# Replacements in a minibinder against an RTX toxin-activating lysine-acyltransferase

The target was the RTX toxin-activating lysine-acyltransferase from Propionivibrio, possibly one domain of it.

Target sequence: MAENNQEPLASAMAALEQAREGFARLPLIGPALWLYARDPFRKFLFVADIDWAILPPVMLDQCHLYYKDGVPSAYFSWALVNEAVAGRMRASLPKIAPHEWRCGEDVWIIDVVAPFGGAEELFTELRQTVLAGRKVSMMILDPETPGMFTVREYPPEAPRESSQAAPGESLPEEPAETSPTL

Starting binder: MSLKERLTGFMKFGDRVIIRLSDGSVLAVNVRNGKVRPLTPEHAEGFAKLTPEDIELIIELAKKYDFVPQSFR

Modelled complex:
Amino acid sequence: MAENNQEPLASAMAALEQAREGFARLPLIGPALWLYARDPFRKFLFVADIDWAILPPVMLDQCHLYYKDGVPSAYFSWALVNEAVAGRMRASLPKIAPHEWRCGEDVWIIDVVAPFGGAEELFTELRQTVLAGRKVSMMILDPETPGMFTVREYPPEAPRESSQAAPGESLPEEPAETSPTL
Amino acid sequence: MSLKERLTGFMKFGDRVIIRLSDGSVLAVNVRNGKVRPLTPEHAEGFAKLTPEDIELIIELAKKYDFVPQSFR
């Protein structure tokens, strides 16, 4: 029995809107790739790797760019995974399939691209702003650990409003005149 | 200096694996045939310093891990 005409049309319109929203995010790839190209290691990615390593988090809005003086300074990407995928990552860190970039609610940092330094400070800010209230996991390279890779977990953090306050850069540089006192 | 102390980056995308050493060298790893080579000619010095034990460890890491981004230095 056919459903009413409006349900298939509404589903098609929702799918188009999701696609449009993903494509509206494509301009973020420019700054992201510019940062990858400055990374002395990541610059050796193939263009073919963009489809499965970079595009999914960009299209899903699971990434964030930081800028310094109008220039990209860092790019973060994460997957939202279910317990099965998280278990695989803890056990062997297998490749994320395209549909696994958003298959649950557990946040796993996938890439950190900060060729000019400062990644640790910006990651702290990310966890206190964009990812506030979320537990965050990531795999790191640790030469001191047997197997050389370990998982770090970061507990949920409360939102930090003051992270957006400009550093106290405005100075009263003009000398204040003091009135002579009688 | 051991490979563990020299390894500063590891990336695997599908069958393609590259690693970075502390001297800035980047090496390509072929997990199917167990060969390691400098990614470009300018990285040959870092490759020449690898021992057979280093190469075995690189291959073991490349087989064990399927995808590892560089998180922090």
């Amino acid at each position: 029995m056919a459903e009413n005409n409006q349900e298939p049309l509404a589903s098609a319109m929702a799918a188009l809107e999701q696609a449009r929203e993903g494509f509206a995010r494509l301009p973020l790839i420019g700054p992201a790739l510019w940062l990858y190209a400055r990374d002395p290691f990541r610059k050796f990615l193939f263009v073919a790797d963009i489809d499965w390593a970079i595009l999914p988090p960009v299209m899903l809005d699971q990434c964030h760019l930081y800028y310094k003086d109008g220039v990209p300074s860092a790019y973060f990407s994460w997957a939202l995974v279910n317990e099965a995928v998280a278990g695989r990552m803890r056990a062997s860190l297998p490749k994320i399939a395209p549909h696994e970039w958003r298959c649950g609610e557990d946040v796993w940092i996938i890439d950190v691209v900060a060729p000019f330094g400062g990644a640790e400070e910006l990651f702290t800010e990310l966890r206190q702003t964009v990812l506030a209230g979320r537990k965050v996991s990531m795999m790191i390279l640790d030469p001191e650990t047997p197997g050389m890779f370990t998982v770090r977990e970061y507990p949920p953090e409360a939102p930090r409003e003051s992270s957006q306050a400009a550093p106290g850069e405005s100075l009263p540089e003009e000398p204040a005149e003091t009135s002579p006192t009688l | 200096m051991s490979l563990k102390e020299r390894l500063t980056g590891f990336m695997k995308f599908g069958d393609r694996v590259i690693i970075r050493l502390s001297d800035g060298s980047v090496l390509a790893v072929n997990v199917r045939n167990g060969k390691v080579r400098p990614l470009t000619p300018e990285h040959a010095e870092g490759f020449a310093k690898l021992t057979p034990e280093d190469i075995e460890l690189i291959i073991e890491l490349a087989k064990k891990y399927d995808f590892v981004p560089q998180s922090f230095r």

All structures and binding effects described here were predicted by computation, and none was measured at the bench.

## L39->I/F67->L/P69->V

Binder loop residue L39 touched target F44. In the binder's C-terminal strand, F67 met target W52 and I110 and formed a backbone hydrogen bond with L93, while P69 touched I110 and D111. Our calculations indicated that L39->I/F67->L/P69->V was about neutral toward complex formation, and the starting design remained the parent.

The pose shifted. I39 had no stable contact, L67 moved to target P94, and V69 reached M139, I140 and F149. The new nonpolar contacts may have offset those lost.

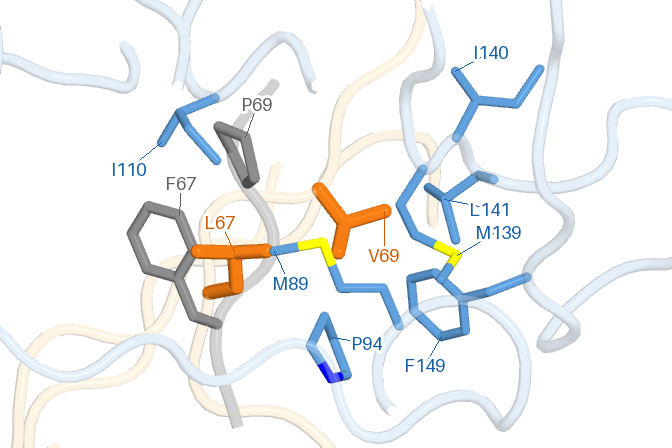
F67->L and P69->V, with old side chains in gray, new ones in orange and target residues including P94, I110, M139 and F149 in blue. In every panel, a dashed line is a polar contact in that particular model; the text goes by what most predictions agree on, which may be fewer bonds.

## G9->A/R20->M/P69->A

Binder G9, in the first strand, grazed target F41 and L141. R20, in the second, lay against target P40 and F41, and P69 against I110 and D111. The model predicted that binding would improve with G9->A/R20->M/P69->A, and this variant became the parent.

A9 rested on target F41, M20 kept the arginine's partners without its charge, and A69 met L141 and F149. Binder Q70 gained a backbone hydrogen bond with target L141. Better nonpolar cover of F41 and a strand freed from proline's constraints were plausible causes, although no replacement was tested alone.

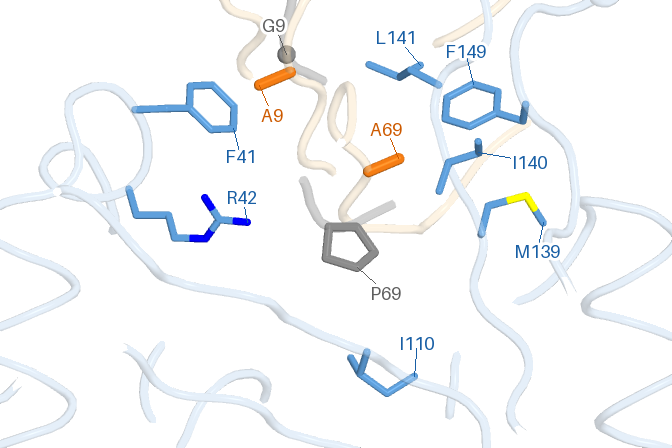
P69->A and G9->A near target F41, I110, L141 and F149.

## I18->L/V68->L

Binder I18, in the second strand, touched target F41, and V68, in the C-terminal strand, touched W52. Introducing I18->L/V68->L left predicted affinity essentially unchanged, so the parent was kept.

L18 reached both target F41 and F44, whereas L68 lay against D111 instead of W52. Trading an aromatic partner for an acidic one may have cancelled any gain at position 18.

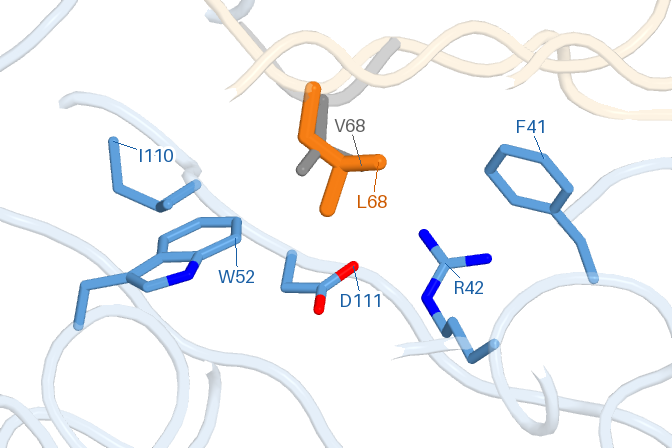
V68->L among target F41, R42, W52, I110 and D111.

## I18->Y/Q70->M

Binder I18 contacted target F41. Q70, in the C-terminal strand, hydrogen-bonded to target R42 and to the backbones of V112 and L141. I18->Y/Q70->M appeared inconsequential for predicted binding and was not adopted.

Y18 covered target F41 and F44, while M70 lay against R42 without the glutamine's hydrogen bonds. Added aromatic contact may have compensated, or those bonds may have contributed little.

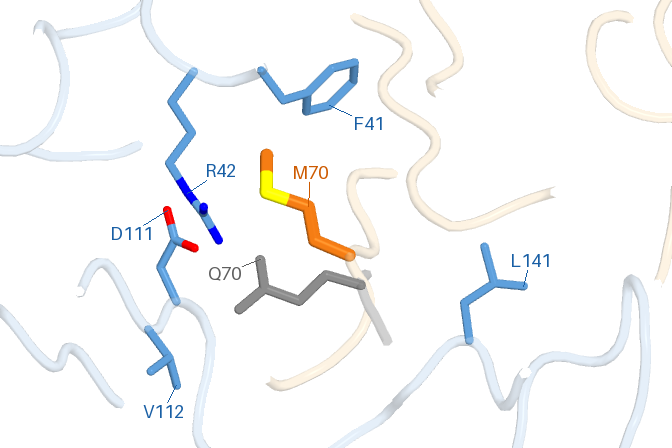
Q70->M beside target R42, V112 and L141.

## F10->V/V26->R/F67->S

Three binder strand residues were replaced: F10, which touched target F149; V26, which touched F41 and F44; and F67, by now against M139. As a result of F10->V/V26->R/F67->S, predicted affinity fell sharply, and the parent stayed.

The variant could not be placed reliably on the target. Removing two aromatic rings while bringing a charge to the target's F41/F44 patch probably undermined the hydrophobic interface.

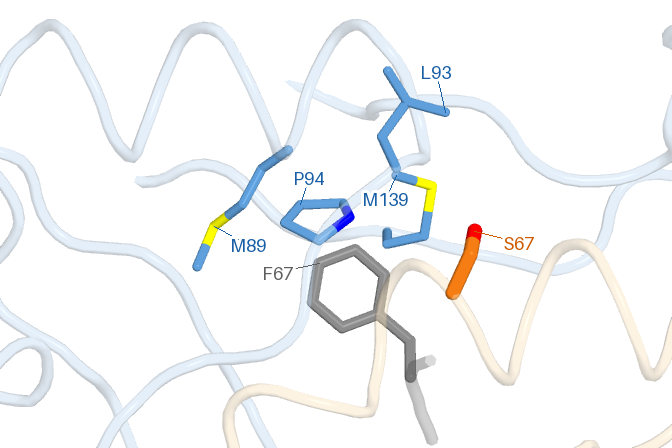
F67->S near target M89, L93, P94 and M139, with the variant superimposed on the parent's pose.

## L7->E/F72->P

Binder L7, in the N-terminal loop, contacted target L141 and M148. At the other end, F72 sat among target A119, E120, F123 and M138. Versus the parent, the L7->E/F72->P variant was predicted to be a much weaker binder, and it was dropped.

No dependable pose emerged. Glutamate would be a poor match for L7's nonpolar partners, and proline would both shrink the side chain at 72 and constrain the backbone.

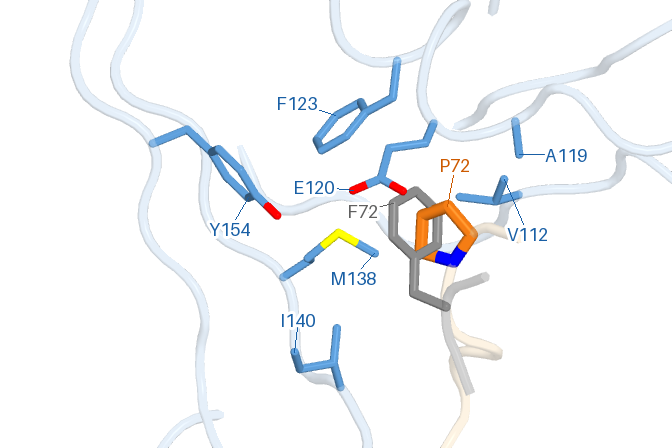
F72->P with target A119, E120, F123 and M138.

## V26->W/H43->I/Q70->V

Binder V26 met target F41 and F44, loop residue H43 met F44, and Q70 bonded to R42, V112 and L141. Our calculations indicated that V26->W/H43->I/Q70->V strongly disfavored complex formation, so none of it was retained.

The binding mode was uncertain. Tryptophan may have been too bulky at 26. Lost hydrogen bonds at 70 seemed an incomplete explanation, since the M70 variant had tolerated their absence.

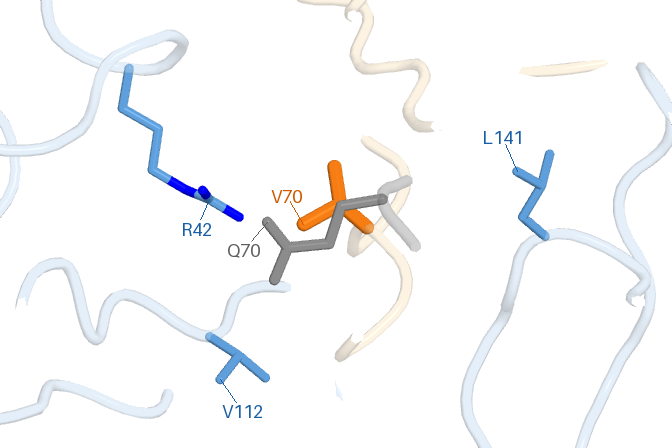
Q70->V next to target R42, V112 and L141.

## F13->L/M20->I/Q70->L

Binder F13, in the first strand, touched target W52, M20 touched P40 and F41, and Q70 made its hydrogen bonds to R42, V112 and L141. With F13->L/M20->I/Q70->L in the binder, binding was expected to weaken greatly, and the parent was kept.

The complex was too uncertain for contacts to be assigned. Losing the ring beside target W52, or substituting branched side chains for flexible ones, could have spoiled the fit.

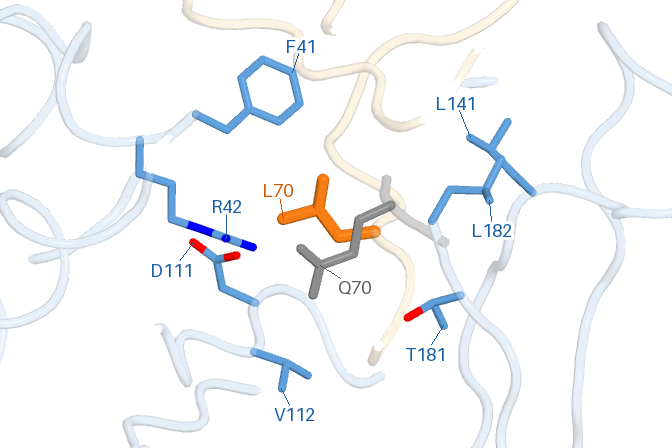
Q70->L among target F41, R42, V112 and L141.

## G14->D/A69->D

Binder G14, in a loop, only brushed target K95, while A69 rested against L141 and F149. Introducing G14->D/A69->D decreased predicted affinity, and the variant was set aside.

The pose moved, leaving both aspartates in marginal contact with target K95. Binder Q70 lost its bond to target R42, and K4 and L7 left M148. A carboxylate probably suited the nonpolar site at 69 poorly, and the nearby lysine offered little in return.

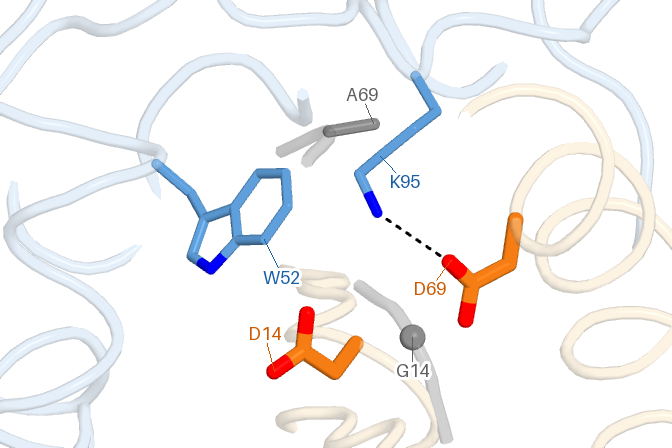
A69->D and G14->D near target W52 and K95, with the parent superimposed on the variant's pose.

## A9->P/F13->I/Y65->A

Binder A9 touched target F41, F13 touched W52, and loop residue Y65 touched S92 and F149. A9->P/F13->I/Y65->A appeared highly detrimental to predicted binding and was not carried forward.

The model found no trustworthy arrangement. Proline, lacking a backbone NH, may have disrupted the first strand, and isoleucine could not reproduce the flat ring at 13. The effect of A65 could not be separated from these.

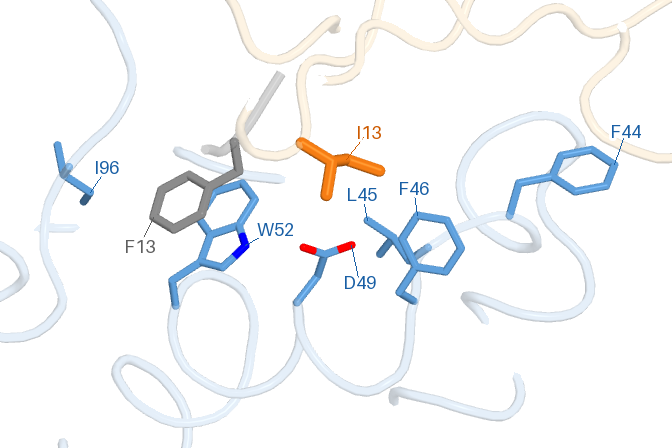
F13->I facing target L45, F46, D49 and W52.

## K4->M/A9->D/R73->E

Binder K4, in the N-terminal loop, contacted target M148, A9 contacted F41, and the terminal R73 grazed E120. As a result of K4->M/A9->D/R73->E, computed affinity decreased, and the parent stood.

M4 touched target G147 and M148, D9 stayed against F41, and E73 remained at the fringe of A119 and E120. The cost may have come from placing acids beside an aromatic ring and a glutamate.

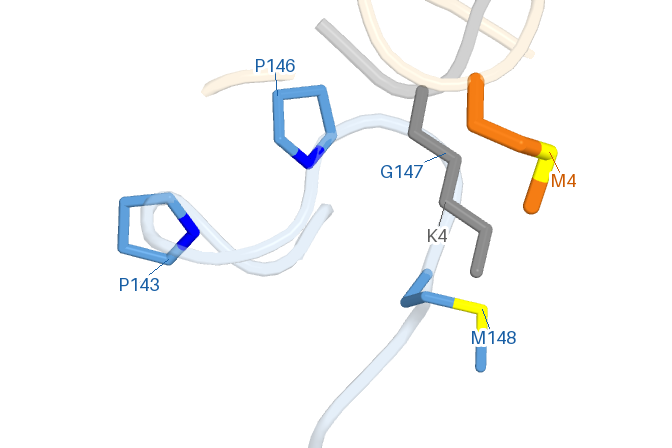
K4->M near target P143, P146, G147 and M148.

## R16->F/F72->L

Binder R16, in the second strand, formed a salt bridge with target D49, bonded to the F44 backbone and touched F46. F72 contacted target A119, E120, F123 and M138. Versus the parent, the R16->F/F72->L variant was predicted to be an about equally good binder and did not replace it.

In a shifted pose, F16 had no lasting contact, while L72 met target V112, A119, F123 and M138. Binder F13 moved from target W52 to F46, and F67 reached W52. Leucine apparently served at 72, and repacking may have made up for the salt bridge.

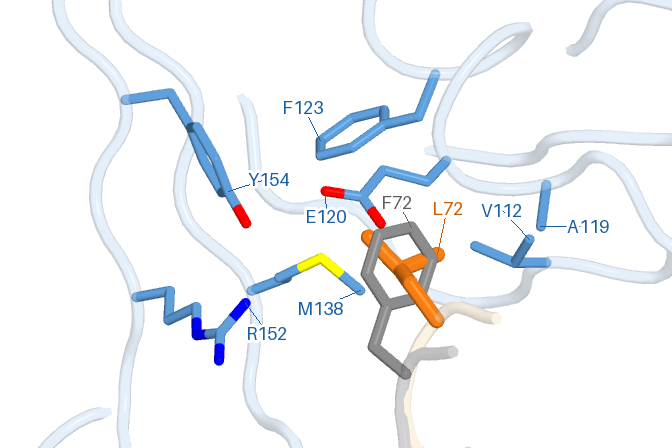
F72->L among target V112, A119, F123 and M138.

## K4->I/A9->M

Binder K4 lay against target M148, and A9 against F41. Our calculations indicated that K4->I/A9->M disfavored complex formation, so the parent was retained.

I4 lost target M148 and only skimmed P143, while M9 still met F41. The shorter, branched isoleucine may have lacked the necessary reach, and the extra bulk at 9 found no new partner.

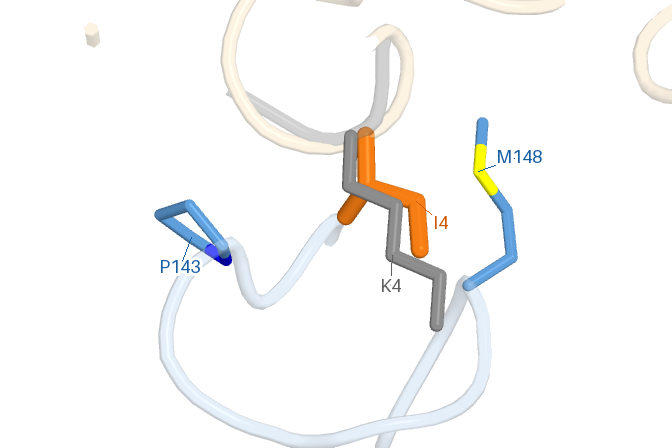
K4->I with target P143 and M148.

## F67->N/F72->A

Binder F67 touched target M139, and F72 occupied the site beside A119, E120, F123 and M138. The model predicted that binding would weaken severely if F67->N/F72->A were introduced, and the variant was discarded.

Its position on the target was unresolved. Both positions had accepted leucine in other variants, so the likely problem was the loss of nonpolar bulk rather than of aromatic character.

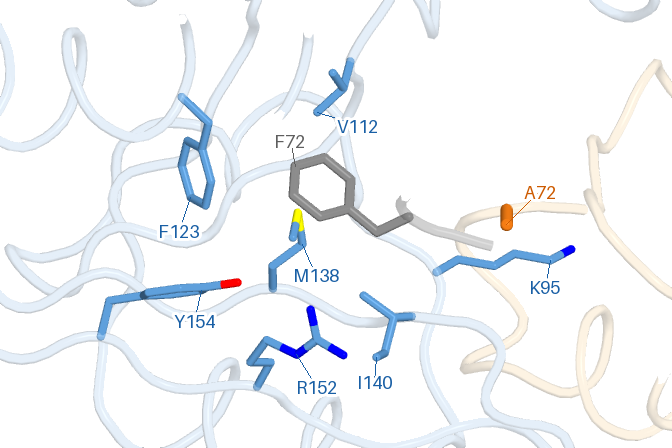
F72->A near target V112, F123, M138 and I140, with the variant superimposed on the parent's pose.

## K4->G/F13->Y/M20->F

Binder K4 contacted target M148, F13 contacted W52, and M20 contacted P40 and F41. Introducing K4->G/F13->Y/M20->F greatly decreased predicted affinity, leaving the parent in place.

No credible complex was obtained. Glycine removed the side chain at 4, and the added hydroxyl at 13 or the rigid ring at 20 may have fitted badly. Every variant altering F13 fared very poorly, though always with other replacements present.

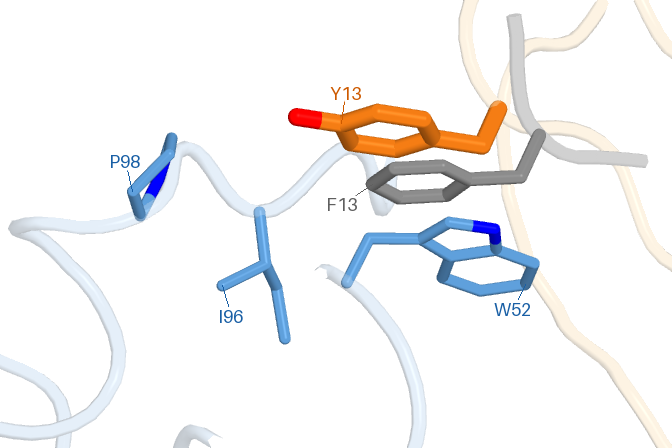
F13->Y beside target W52, I96 and P98.

## R16->M/F72->I

Binder R16 engaged target F44, F46 and D49, while F72 met A119, E120, F123 and M138. R16->M/F72->I appeared very damaging to predicted binding and was not kept.

The pose could not be established. Because R16->F/F72->L had been tolerated, losing the salt bridge did not by itself explain this result. Isoleucine's branching near the backbone may have fitted worse than leucine, or methionine may not have supported the same repacking.

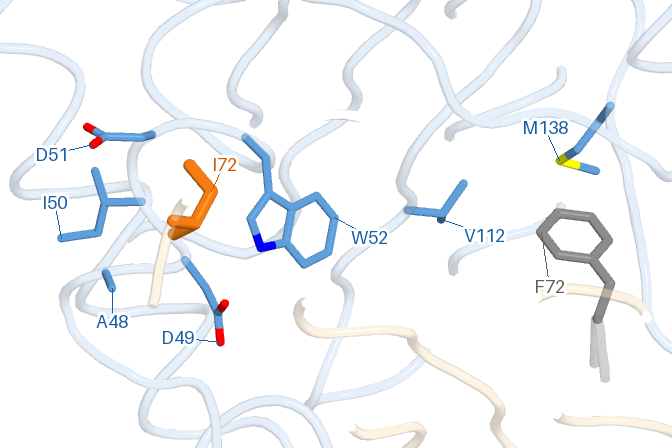
F72->I with target D49, W52, V112 and M138, the variant superimposed on the parent's pose.

## Y65->G/V68->L

Binder Y65, in the loop before the C-terminal strand, touched target S92 and F149, and V68 touched W52. As a result of Y65->G/V68->L, predicted affinity increased greatly, and this variant became the parent.

The pose shifted. G65 made no persistent contact, but L68 settled among target F41, R42, L45 and W52. Binder I18 reached target F44, and K4 and L7 moved from M148 to E144 and P143, respectively. L68 had given no net gain alongside L18, so the small, flexible glycine may have let it enter this largely hydrophobic site. Neither replacement was tested alone.

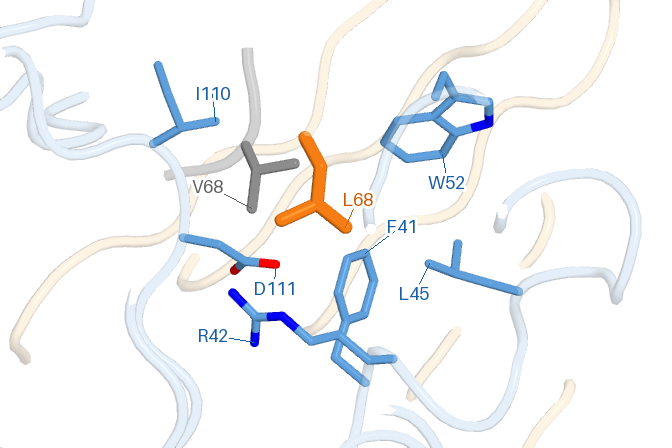
V68->L among target F41, R42, L45 and W52.

## E60->D/F67->L

Binder E60, in the second helix, grazed target M148, and F67 now lay against P94 and F149. Versus the new parent, the E60->D/F67->L variant was predicted to be the weaker binder and was not adopted.

D60 had no stable contact, and L67 kept target F149 but exchanged P94 for L93. Binder L57 lost target M148, while K4 and L7 returned to it. Leucine had been tolerated at 67 in the first variant, so the ring may have mattered more in this pose, although D60 could also have contributed.

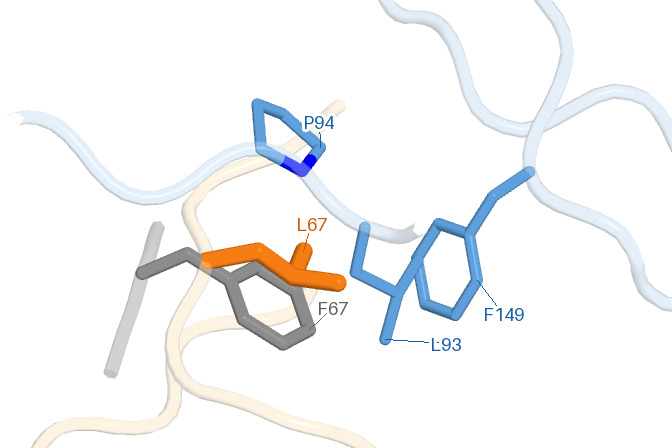
F67->L beside target L93, P94 and F149.

## The final design and the target's preferences

The best design carried G9->A/R20->M/Y65->G/V68->L/P69->A. It had a confidently modelled interface and was predicted to bind far better than the start.

Final binder: MSLKERLTAFMKFGDRVIIMLSDGSVLAVNVRNGKVRPLTPEHAEGFAKLTPEDIELIIELAKKGDFLAQSFR

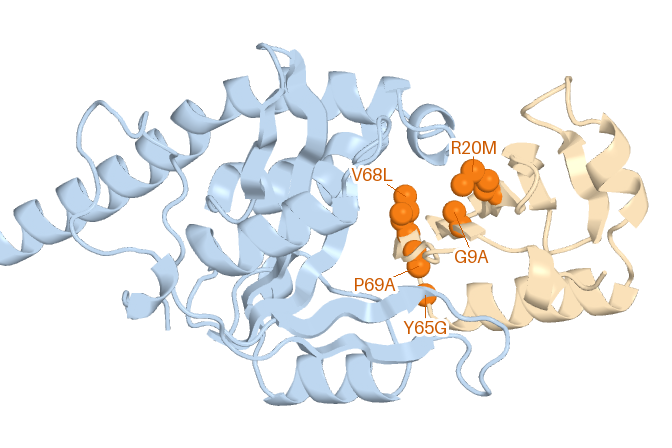
The whole final complex, with the target in pale blue, the binder in pale orange and side chains differing from the start as orange spheres.

The predictions favored nonpolar cover of target F41 and F44, supplied by a small A9, a flexible M20 and the medium-sized M11, I18 and V26 of the binder. They favored leucine at binder 68, paired with glycine at 65, to fill the site between target F41, R42, L45 and W52, with binder F13 also against W52.

Around target L141, M148 and F149, the preferred binder presented L7, L57, L61, F67 and a small A69. Position 72, near target M138, suited phenylalanine and tolerated leucine. Polar contacts ran from binder R16 to target D49, Q70 to R42 and the L141 backbone, and K64 to the S92 and G147 backbones, although some variants lost those of R16 or Q70 without a net predicted cost.

The predictions argued against charges at binder 7, 9, 26 or 69, proline at 9 or 72, tryptophan at 26, small polar residues at 67, alanine or isoleucine at 72, and replacing F13. Since every variant combined replacements, these preferences were inferred from groups rather than established for single positions.